# Recognition of a ribosomal protein acetyltransferase by a helical minibinder

The target was [SSU ribosomal protein S18P]-alanine acetyltransferase from Euryarchaeota, and the starting design was a 68-residue minibinder.

Target sequence: MEKVVIRNVRKNDINEIMNIENDSFVEGISESRDAFLNRINTFSDGFLVLEVDSEVLGYISSEIWEYFENIDEKMFNLNHDIKKVHNINGSELYISSIGVLKKHRKKGYGNLLFNELIERITKKYKISSMILTVSAKWNAAIKLYEKNGFKKIGILKEFFEDDECSDGILMRKYI

Starting design: MPTFDELKNKILSGMSSDDQLLLMNLQSKGGNDEAAFERARKEVESATPEEKAALRKQIAEEDIEEIK

A model of the two together, with the target as the first chain:
């Protein structure tokens, strides 16, 4: 019987995480191996993987930030150094990345990862808000985050280095 | 005595993979407590195959799969 398991990341998950990253995101949006290793080493409590029959099919990563009403846009830069901004005494959960293998999409795996992260982090840390970026091209995702209580708070012009130089939409939800 | 998590995992392991996933998705919307689990369990157990297909379609349409 196949078993769905969500667990904290381990360092040896890195190759499977990079497979998901490169499957899910094009060059210019996908992030580096070093960025993900840094996340694993810095805040594994906020980095979950989803397995089915011991195969890692998806991941979600996050950081805890000090809350600012007006955030420096450079904090959202792809590949930024989590060690410079992560603060377990902060009150804002930044969801830095979620990816699910394309062939395993539309099965609710992303929602399971998202909801489990929120549950684990809010149980252990004092979080008052959540923040994320989403490509302006991903209208369905933007609508879904709005349905989940996120509101648009800004636009990062030409944020992604994909072929279209897509804008990033900043979205924040208060808890 | 077993924890709620241990009991939940035992119950899930006795279900088909498709029903297990459906239950997990239904519960995740209501929280991780025992009441949310029992509501999701009852919904899956009482659902016809057609009702399960409709629920899976809704889950597929509302799945969060990409954040950067």
């Amino acid at each position: 019987m196949e078993k769905v398991v969500i667990r904290n990341v381990r360092k040896n998950d890195i190759n499977e995480i990079m497979n998901i990253e490169n499957d899910s995101f094009v060059e210019g949006i996908s992030e580096s191996r070093d960025a993900f290793l840094n996340r694993i080493n810095t805040f594994s409590d906020g980095f979950l993987v989803l397995e089915v029959d011991s195969e890692v099919l998806g991941y979600i990563s996050s950081e805890i930030w000090e809350y600012f009403e007006n955030i420096d846009e450079k904090m959202f830069n792809l590949n930024h150094d989590i060690k410079k901004v992560h603060n377990i005494n902060g009150s804002e959960l930044y969801i830095s990345s979620i990816g699910v293998l394309k062939k395993h999409r539309k099965k609710g795996y992303g929602n399971l990862l998202f909801n489990e992260l929120i549950e684990r982090i809010t149980k252990k840390y004092k979080i008052s808000s959540m923040i994320l970026t989403v490509s302006a091209k991903w209208n369905a995702a933007i609508k879904l985050y709005e349905k989940n209580g996120f509101k648009k708070i800004g636009i990062l012009k030409e944020f992604f280095e994909d072929d279209e130089c897509s804008d990033g939409i900043l979205m924040r939800k208060y808890i | 005595m077993p924890t709620f998590d241990e009991l939940k995992n035992k119950i899930l392991s006795g279900m088909s993979s498709d029903d297990q996933l459906l239950l997990m998705n239904l519960q995740s919307k209501g929280g991780n407590d025992e009441a949310a689990f029992e509501r999701a369990r009852k919904e899956v157990e009482s659902a016809t195959p057609e009702e399960k297909a409709a629920l899976r379609k809704q889950i597929a349409e509302e799945d969060i799969e990409e954040i950067k």

The binder sat on the target in two places. Along its helix 2, S17 met target E2, L21 and M24 lay against target V4, Y109 and L112, and S28 hydrogen-bonded to target N115. Beyond helix 4, its acidic tail made a more extensive attachment. D63 hydrogen-bonded to the backbone of target G108 through N111, I64 and I67 nestled among hydrophobic side chains, and the terminal K68 formed salt bridges with target E21 and E31.

Each round introduced mutations into the template, the best binder up to that point. However plausible they seem, all structures and binding effects described here were computed, not measured.

## Round 1: L7R+I67L

L7R+I67L ranked better than the starting design and became the template. Position 7, in helix 1, had no lasting target contact before or after. In the tail, L67 kept the backbone pairing with target I98 and added a hydrogen bond to target S97, but lost touch with target F114. Nearby, binder E65 gained a backbone bond to target V100. Neither mutation could be credited alone.

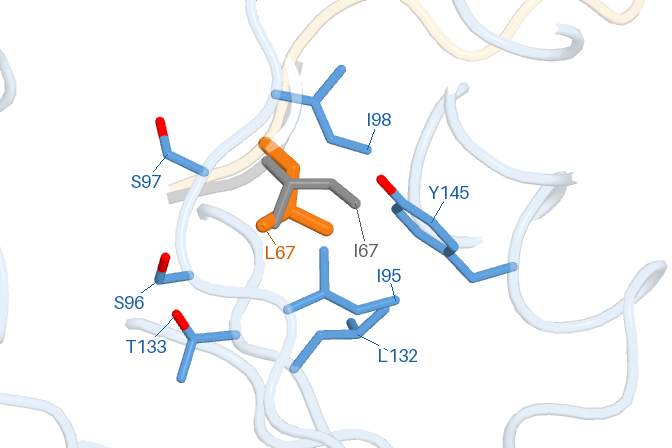
I67L near target I95, S97 and I98, with the old side chain in gray, the new one in orange and target residues in blue. In every panel, a dashed line is a polar contact in that particular model; the text counts only contacts that most of the models share.

## Round 2: S17L+L67I

S17L+L67I came out ahead in the prediction, giving a template that carried L7R+S17L. On helix 2, leucine reached beyond target E2 to V52, a nonpolar partner that serine had not engaged. The restored I67 again touched target F114. Since the tail had merely returned to its original sequence, L17 was the likelier source of the gain, although it was not tested alone.

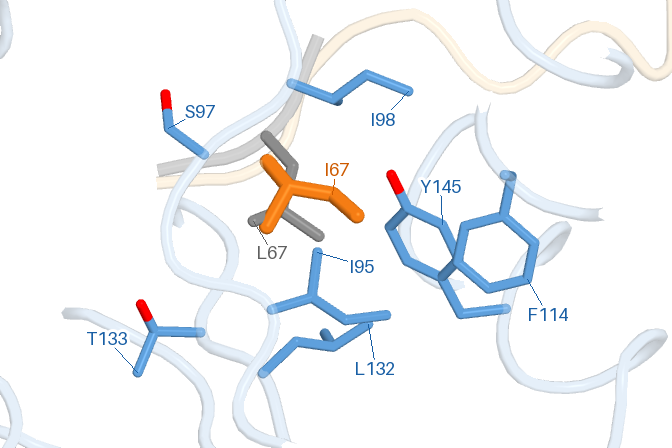
L67I among target I95, I98, F114, L132 and Y145.

## Round 3: Q20K+D63L

Q20K+D63L was predicted to be severely damaging and was dropped. On helix 2, K20 preserved the hydrogen bond to the backbone of target E2 and also touched target V4. L63, however, surrendered aspartate's bonds to the backbone of target K107, G108, G110 and N111. Backbone amides at the start of a helix welcome a carboxylate, and covering them with hydrocarbon was probably the main cost.

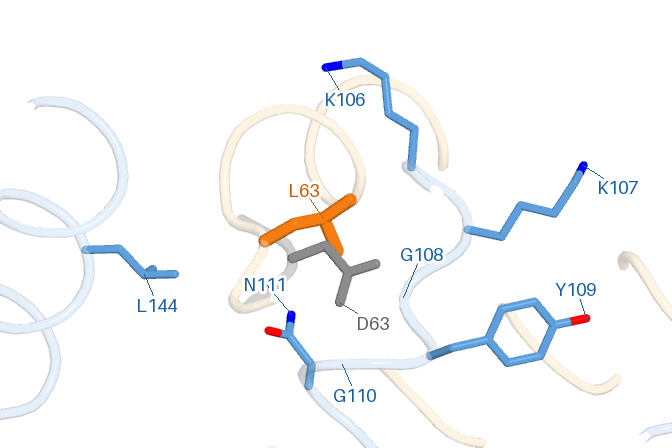
D63L beside the target segment from K106 to N111.

## Round 4: E65R+K68R

E65R+K68R was predicted to be tolerated, without displacing the template. R65 brought a positive charge close to target R105 and lost the bond to the backbone of target K106. R68 retained the salt bridge with target E21, lost that with target E31, and bonded to the backbone of target I29. Keeping the last side chain basic may have preserved enough of its role.

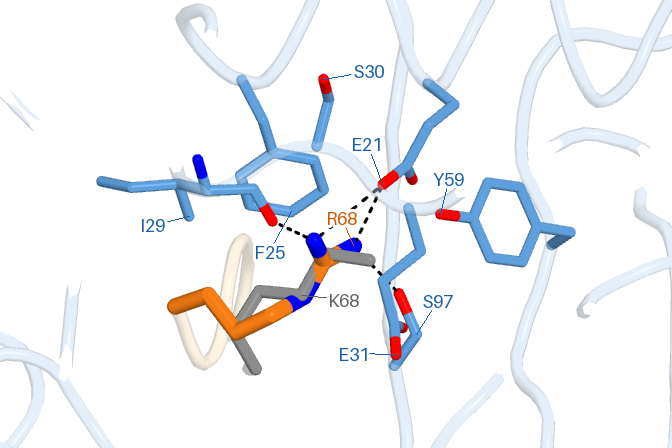
K68R with target E21, F25, I29, E31 and S97.

## Round 5: L17Q+E65K

L17Q+E65K ranked far worse than the template. Q17 hydrogen-bonded to target E2 but no longer reached target V52, while K65 stayed against target R105 without bonding to target K106. Because a positive residue at 65 had been tolerated in round 4, charge reversal alone seemed an insufficient explanation, and suspicion fell on the loss of leucine.

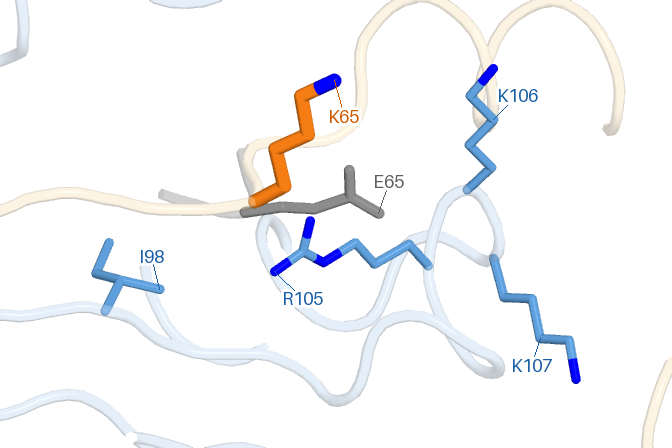
E65K next to target R105, K106 and K107.

## Round 6: D63T+K68E

With D63T+K68E, the design fell far behind in the prediction. Of aspartate's hydrogen bonds to the target backbone, T63 kept only that to target G108. E68 placed a negative charge beside target E21 and E31, where lysine had formed salt bridges. Turning attraction into repulsion was a likely cause, though threonine may have contributed.

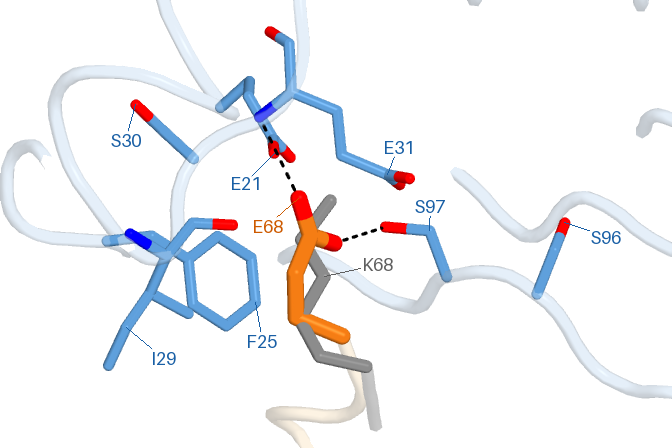
K68E near target E21, F25, E31 and S97.

## Round 7: D63S+E65D

D63S+E65D ranked about level with the template, which was retained. S63 hydrogen-bonded only to the backbone of target G108. The shorter acid at 65 preserved the contacts with target R105 and K106 and added a backbone pairing with target V100. The full network of D63 thus appeared dispensable in this setting, perhaps because a small polar serine fitted easily, or because D65 compensated.

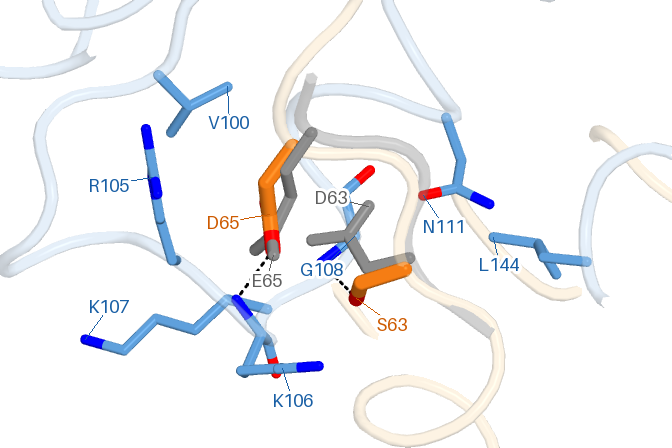
D63S+E65D with target V100, R105, K106 and G108.

## Round 8: L17T+E65S

L17T+E65S came out behind in the prediction. Threonine only grazed target E2, V4 and V52. S65 lost the hydrogen bond to target K106, although its backbone paired with target V100. Both side chains had been shortened, and either loss of reach could have accounted for the decline.

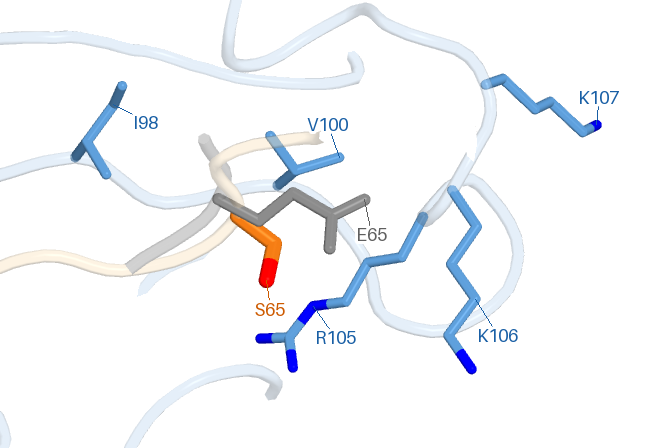
E65S beside target V100, R105 and K106.

## Round 9: L17I+Q20L

The helix 2 pair L17I+Q20L ranked worse. I17 made only glancing contact with target V4 and V52, and L20 exchanged a hydrogen bond to the backbone of target E2 for nonpolar contact with target V4. Isoleucine is as hydrophobic as leucine but branches closer to the backbone, so shape may have mattered at 17, alongside the bond lost at 20.

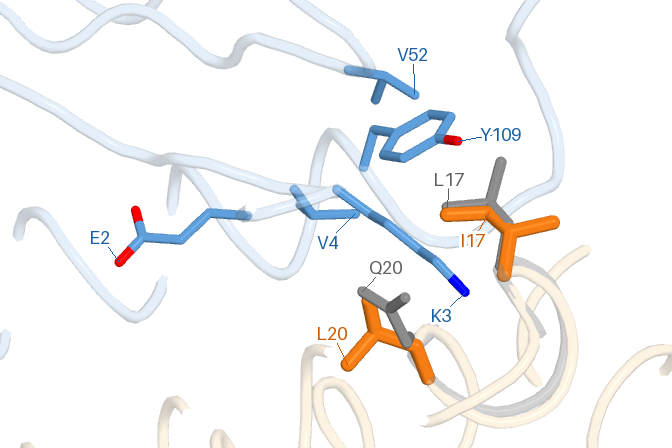
L17I+Q20L near target E2, V4 and V52.

## Round 10: L21N+E62R+E66K

L21N+E62R+E66K was predicted to be highly damaging. On helix 2, N21 remained against target Y109 and hydrogen-bonded to it. R62, in helix 4, lost the salt bridge with target K147, and K66, in the tail, replaced the bridge to target R105 with a meeting of like charges. Reversing these acids beside basic partners probably hurt, but the individual costs were not resolved.

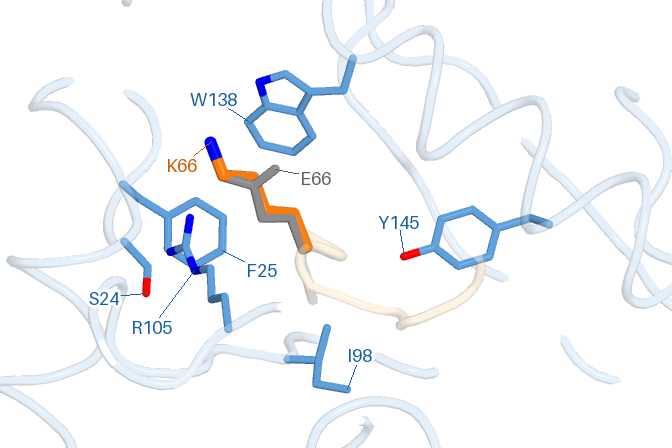
E66K among target F25, R105, W138 and Y145.

## Round 11: D63N+E66K

D63N+E66K ranked far worse. Asparagine, similar to aspartate in shape but uncharged, bonded to the target backbone only at N111. K66 still lay against target F25 and W138, yet again faced the positive charge of target R105. That repulsion, shared with round 10, was a plausible liability, possibly compounded by the thinner network at 63.

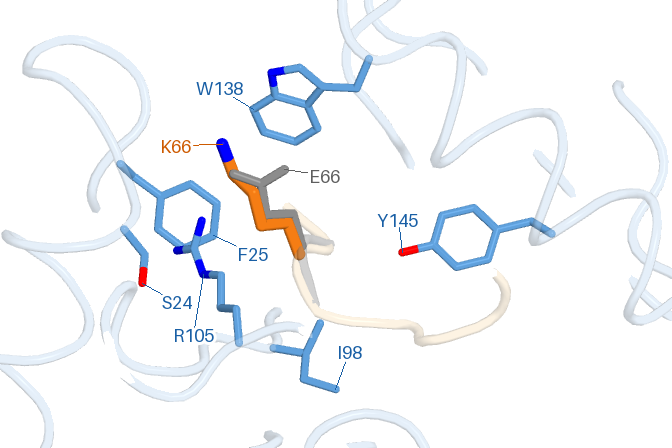
E66K with target S24, F25, R105 and W138.

## Round 12: L17P+D63N+I64L

The prediction placed L17P+D63N+I64L behind the template. Proline, which lacks a backbone amide hydrogen and can disturb a helix, had no persistent target contact. N63 bonded to target G110 and N111 but no longer to target K107 or G108. L64 reproduced isoleucine's contacts with target F114, L144 and Y145, making the other two mutations the likelier causes.

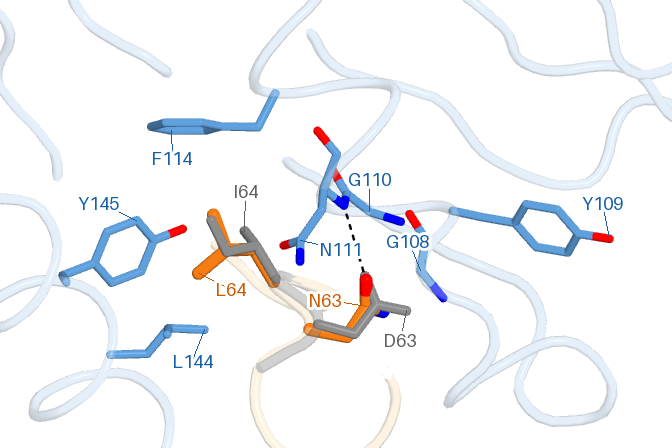
D63N+I64L near target G108, G110, N111, F114 and L144.

## Round 13: N9E+M24L+S28I

N9E+M24L+S28I was predicted to be advantageous, and all three mutations entered the template. E9 gave helix 1 a salt bridge to target K3. On helix 2, L24 stayed against target L112 while leaving target V4, and I28 traded serine's hydrogen bond to target N115 for contact spanning target L112 and N115. Binder N25 and N32 gained hydrogen bonds to target N111 and N115, respectively. Both charge pairing and nonpolar fit may have helped.

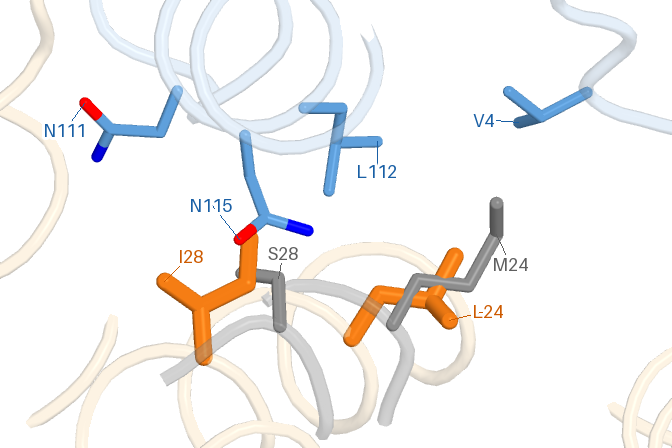
M24L+S28I with target V4, N111, L112 and N115.

## Round 14: L17S+E65S

L17S+E65S ranked worse than the updated template. S17 still touched target E2 and bonded to it through its own backbone, whereas S65 lost the bond to target K106. The decline echoed round 8 and could have reflected that missing bond, the smaller nonpolar surface at 17, or both.

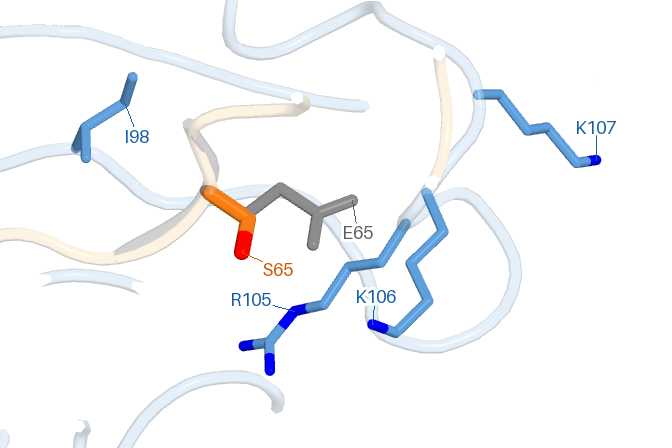
E65S near target I98, R105, K106 and K107.

## Round 15: L17P+N32D

L17P+N32D came out far behind in the prediction. Proline maintained contact with target E2. In the loop after helix 2, D32 gave up hydrogen bonds to target N115 and E119 and set its charge beside the latter, though it gained a salt bridge with target K123. Repulsion between the acids, the replacement of leucine by proline, or both presumably outweighed that bridge.

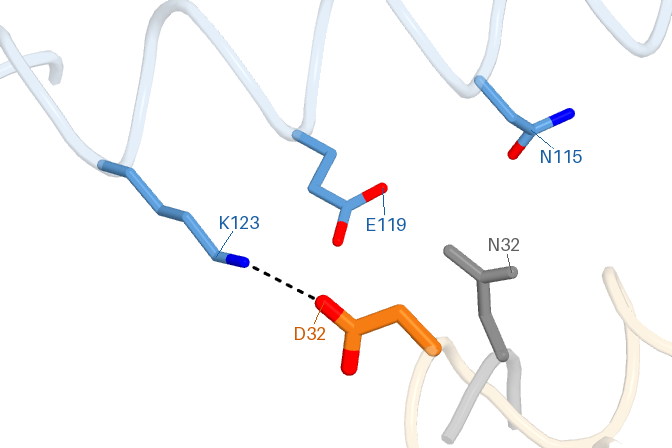
N32D beside target N115, E119 and K123.

## Round 16: I28V+N32G+E66A

I28V+N32G+E66A was predicted to be tolerated but was not carried forward. V28 lost contact with target L112, G32 scarcely reached target E119, and A66 retained only target F25. The contacts did not explain why these losses cost so little. The result did suggest that neither the hydrogen bonds of N32 nor the salt bridge of E66 was essential.

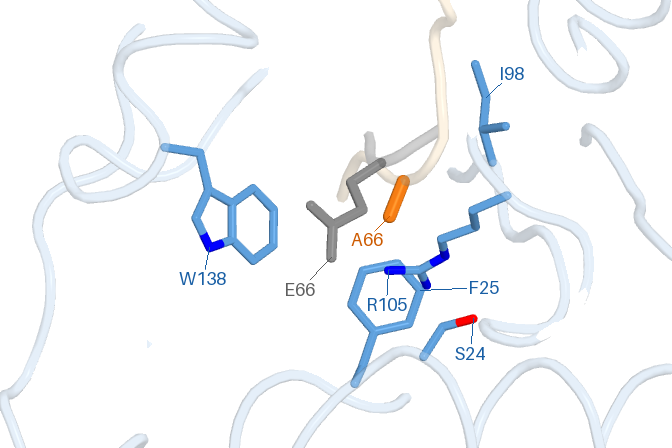
E66A near target F25, R105 and W138.

## Round 17: M15V+E66Y

M15V+E66Y ranked about the same, leaving the template in place. Loop position 15 only brushed target M1 with either side chain. Y66 lay against target F25, R105 and W138 as glutamate had, without the salt bridge. Together with round 16, this implied that position 66 could accept neutral residues of very different sizes.

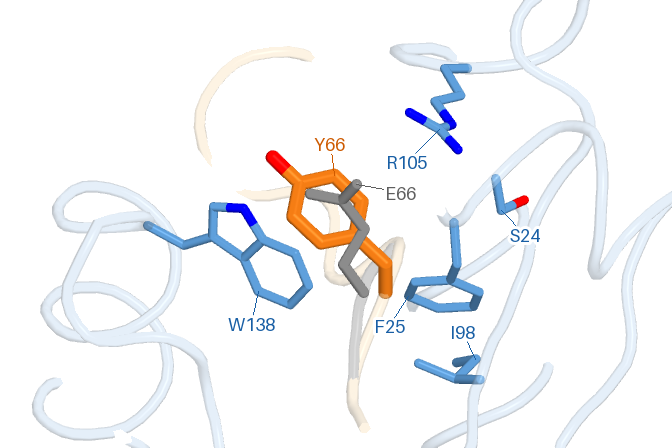
E66Y among target F25, R105 and W138.

## Round 18: S13A+L24K

S13A+L24K was predicted to be damaging and was discarded. Position 13, in helix 1, remained at the fringe of target M1. K24 touched target V4 and L112, but binder E9 lost its bridge to target K3, and binder N25 its bonds to target G108 and N111. A charge on this nonpolar patch may have unsettled the surrounding interactions.

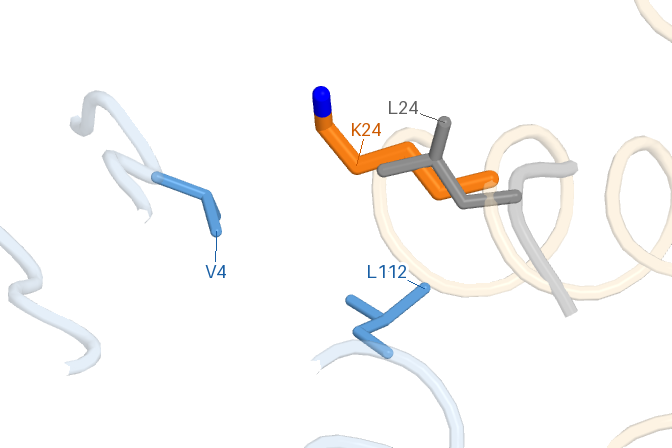
L24K against target V4 and L112.

## The resulting design

The best design was the template from round 13. It carried L7R+N9E+S17L+M24L+S28I, ranked far better than the start, and had a confidently predicted interface.

Final design: MPTFDERKEKILSGMSLDDQLLLLNLQIKGGNDEAAFERARKEVESATPEEKAALRKQIAEEDIEEIK

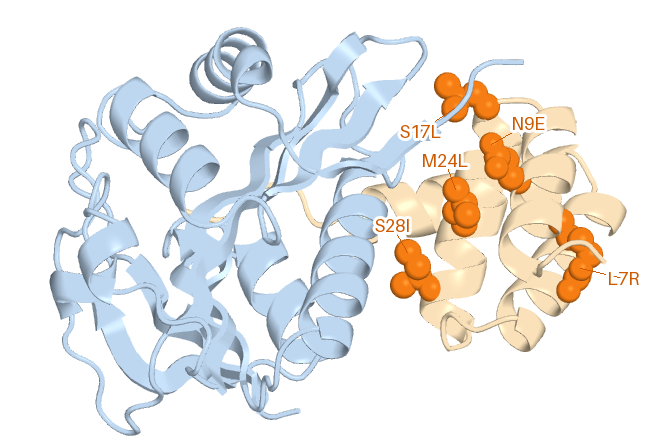
The whole final complex, with the target in pale blue, the binder in pale orange and side chains that differ from the start as orange spheres.

## What this target wanted from a binder

Helix 2 and the tail carried the interface, although the role of any single position remained an inference because mutations always came in groups. The predictions most consistently favored leucine at 17, near target E2: every design that replaced it ranked worse, even with isoleucine. They also favored nonpolar L24 and I28 against target L112, combined with an acid at 9 facing target K3.

In the tail, the favored designs kept hydrophobic residues at 64 and 67, acids at 62 and 65, and a basic residue at 68 near target E21 and E31. Aspartate was the safest choice at 63, where only serine, accompanied by E65D, held level. Position 66 accepted glutamate, alanine or tyrosine.

The predictions argued against proline at 17, lysine at 24, and leucine, threonine or asparagine at 63. They also disfavored designs with lysine at 66 beside target R105, aspartate at 32 beside target E119, or glutamate at 68 beside target E21 and E31.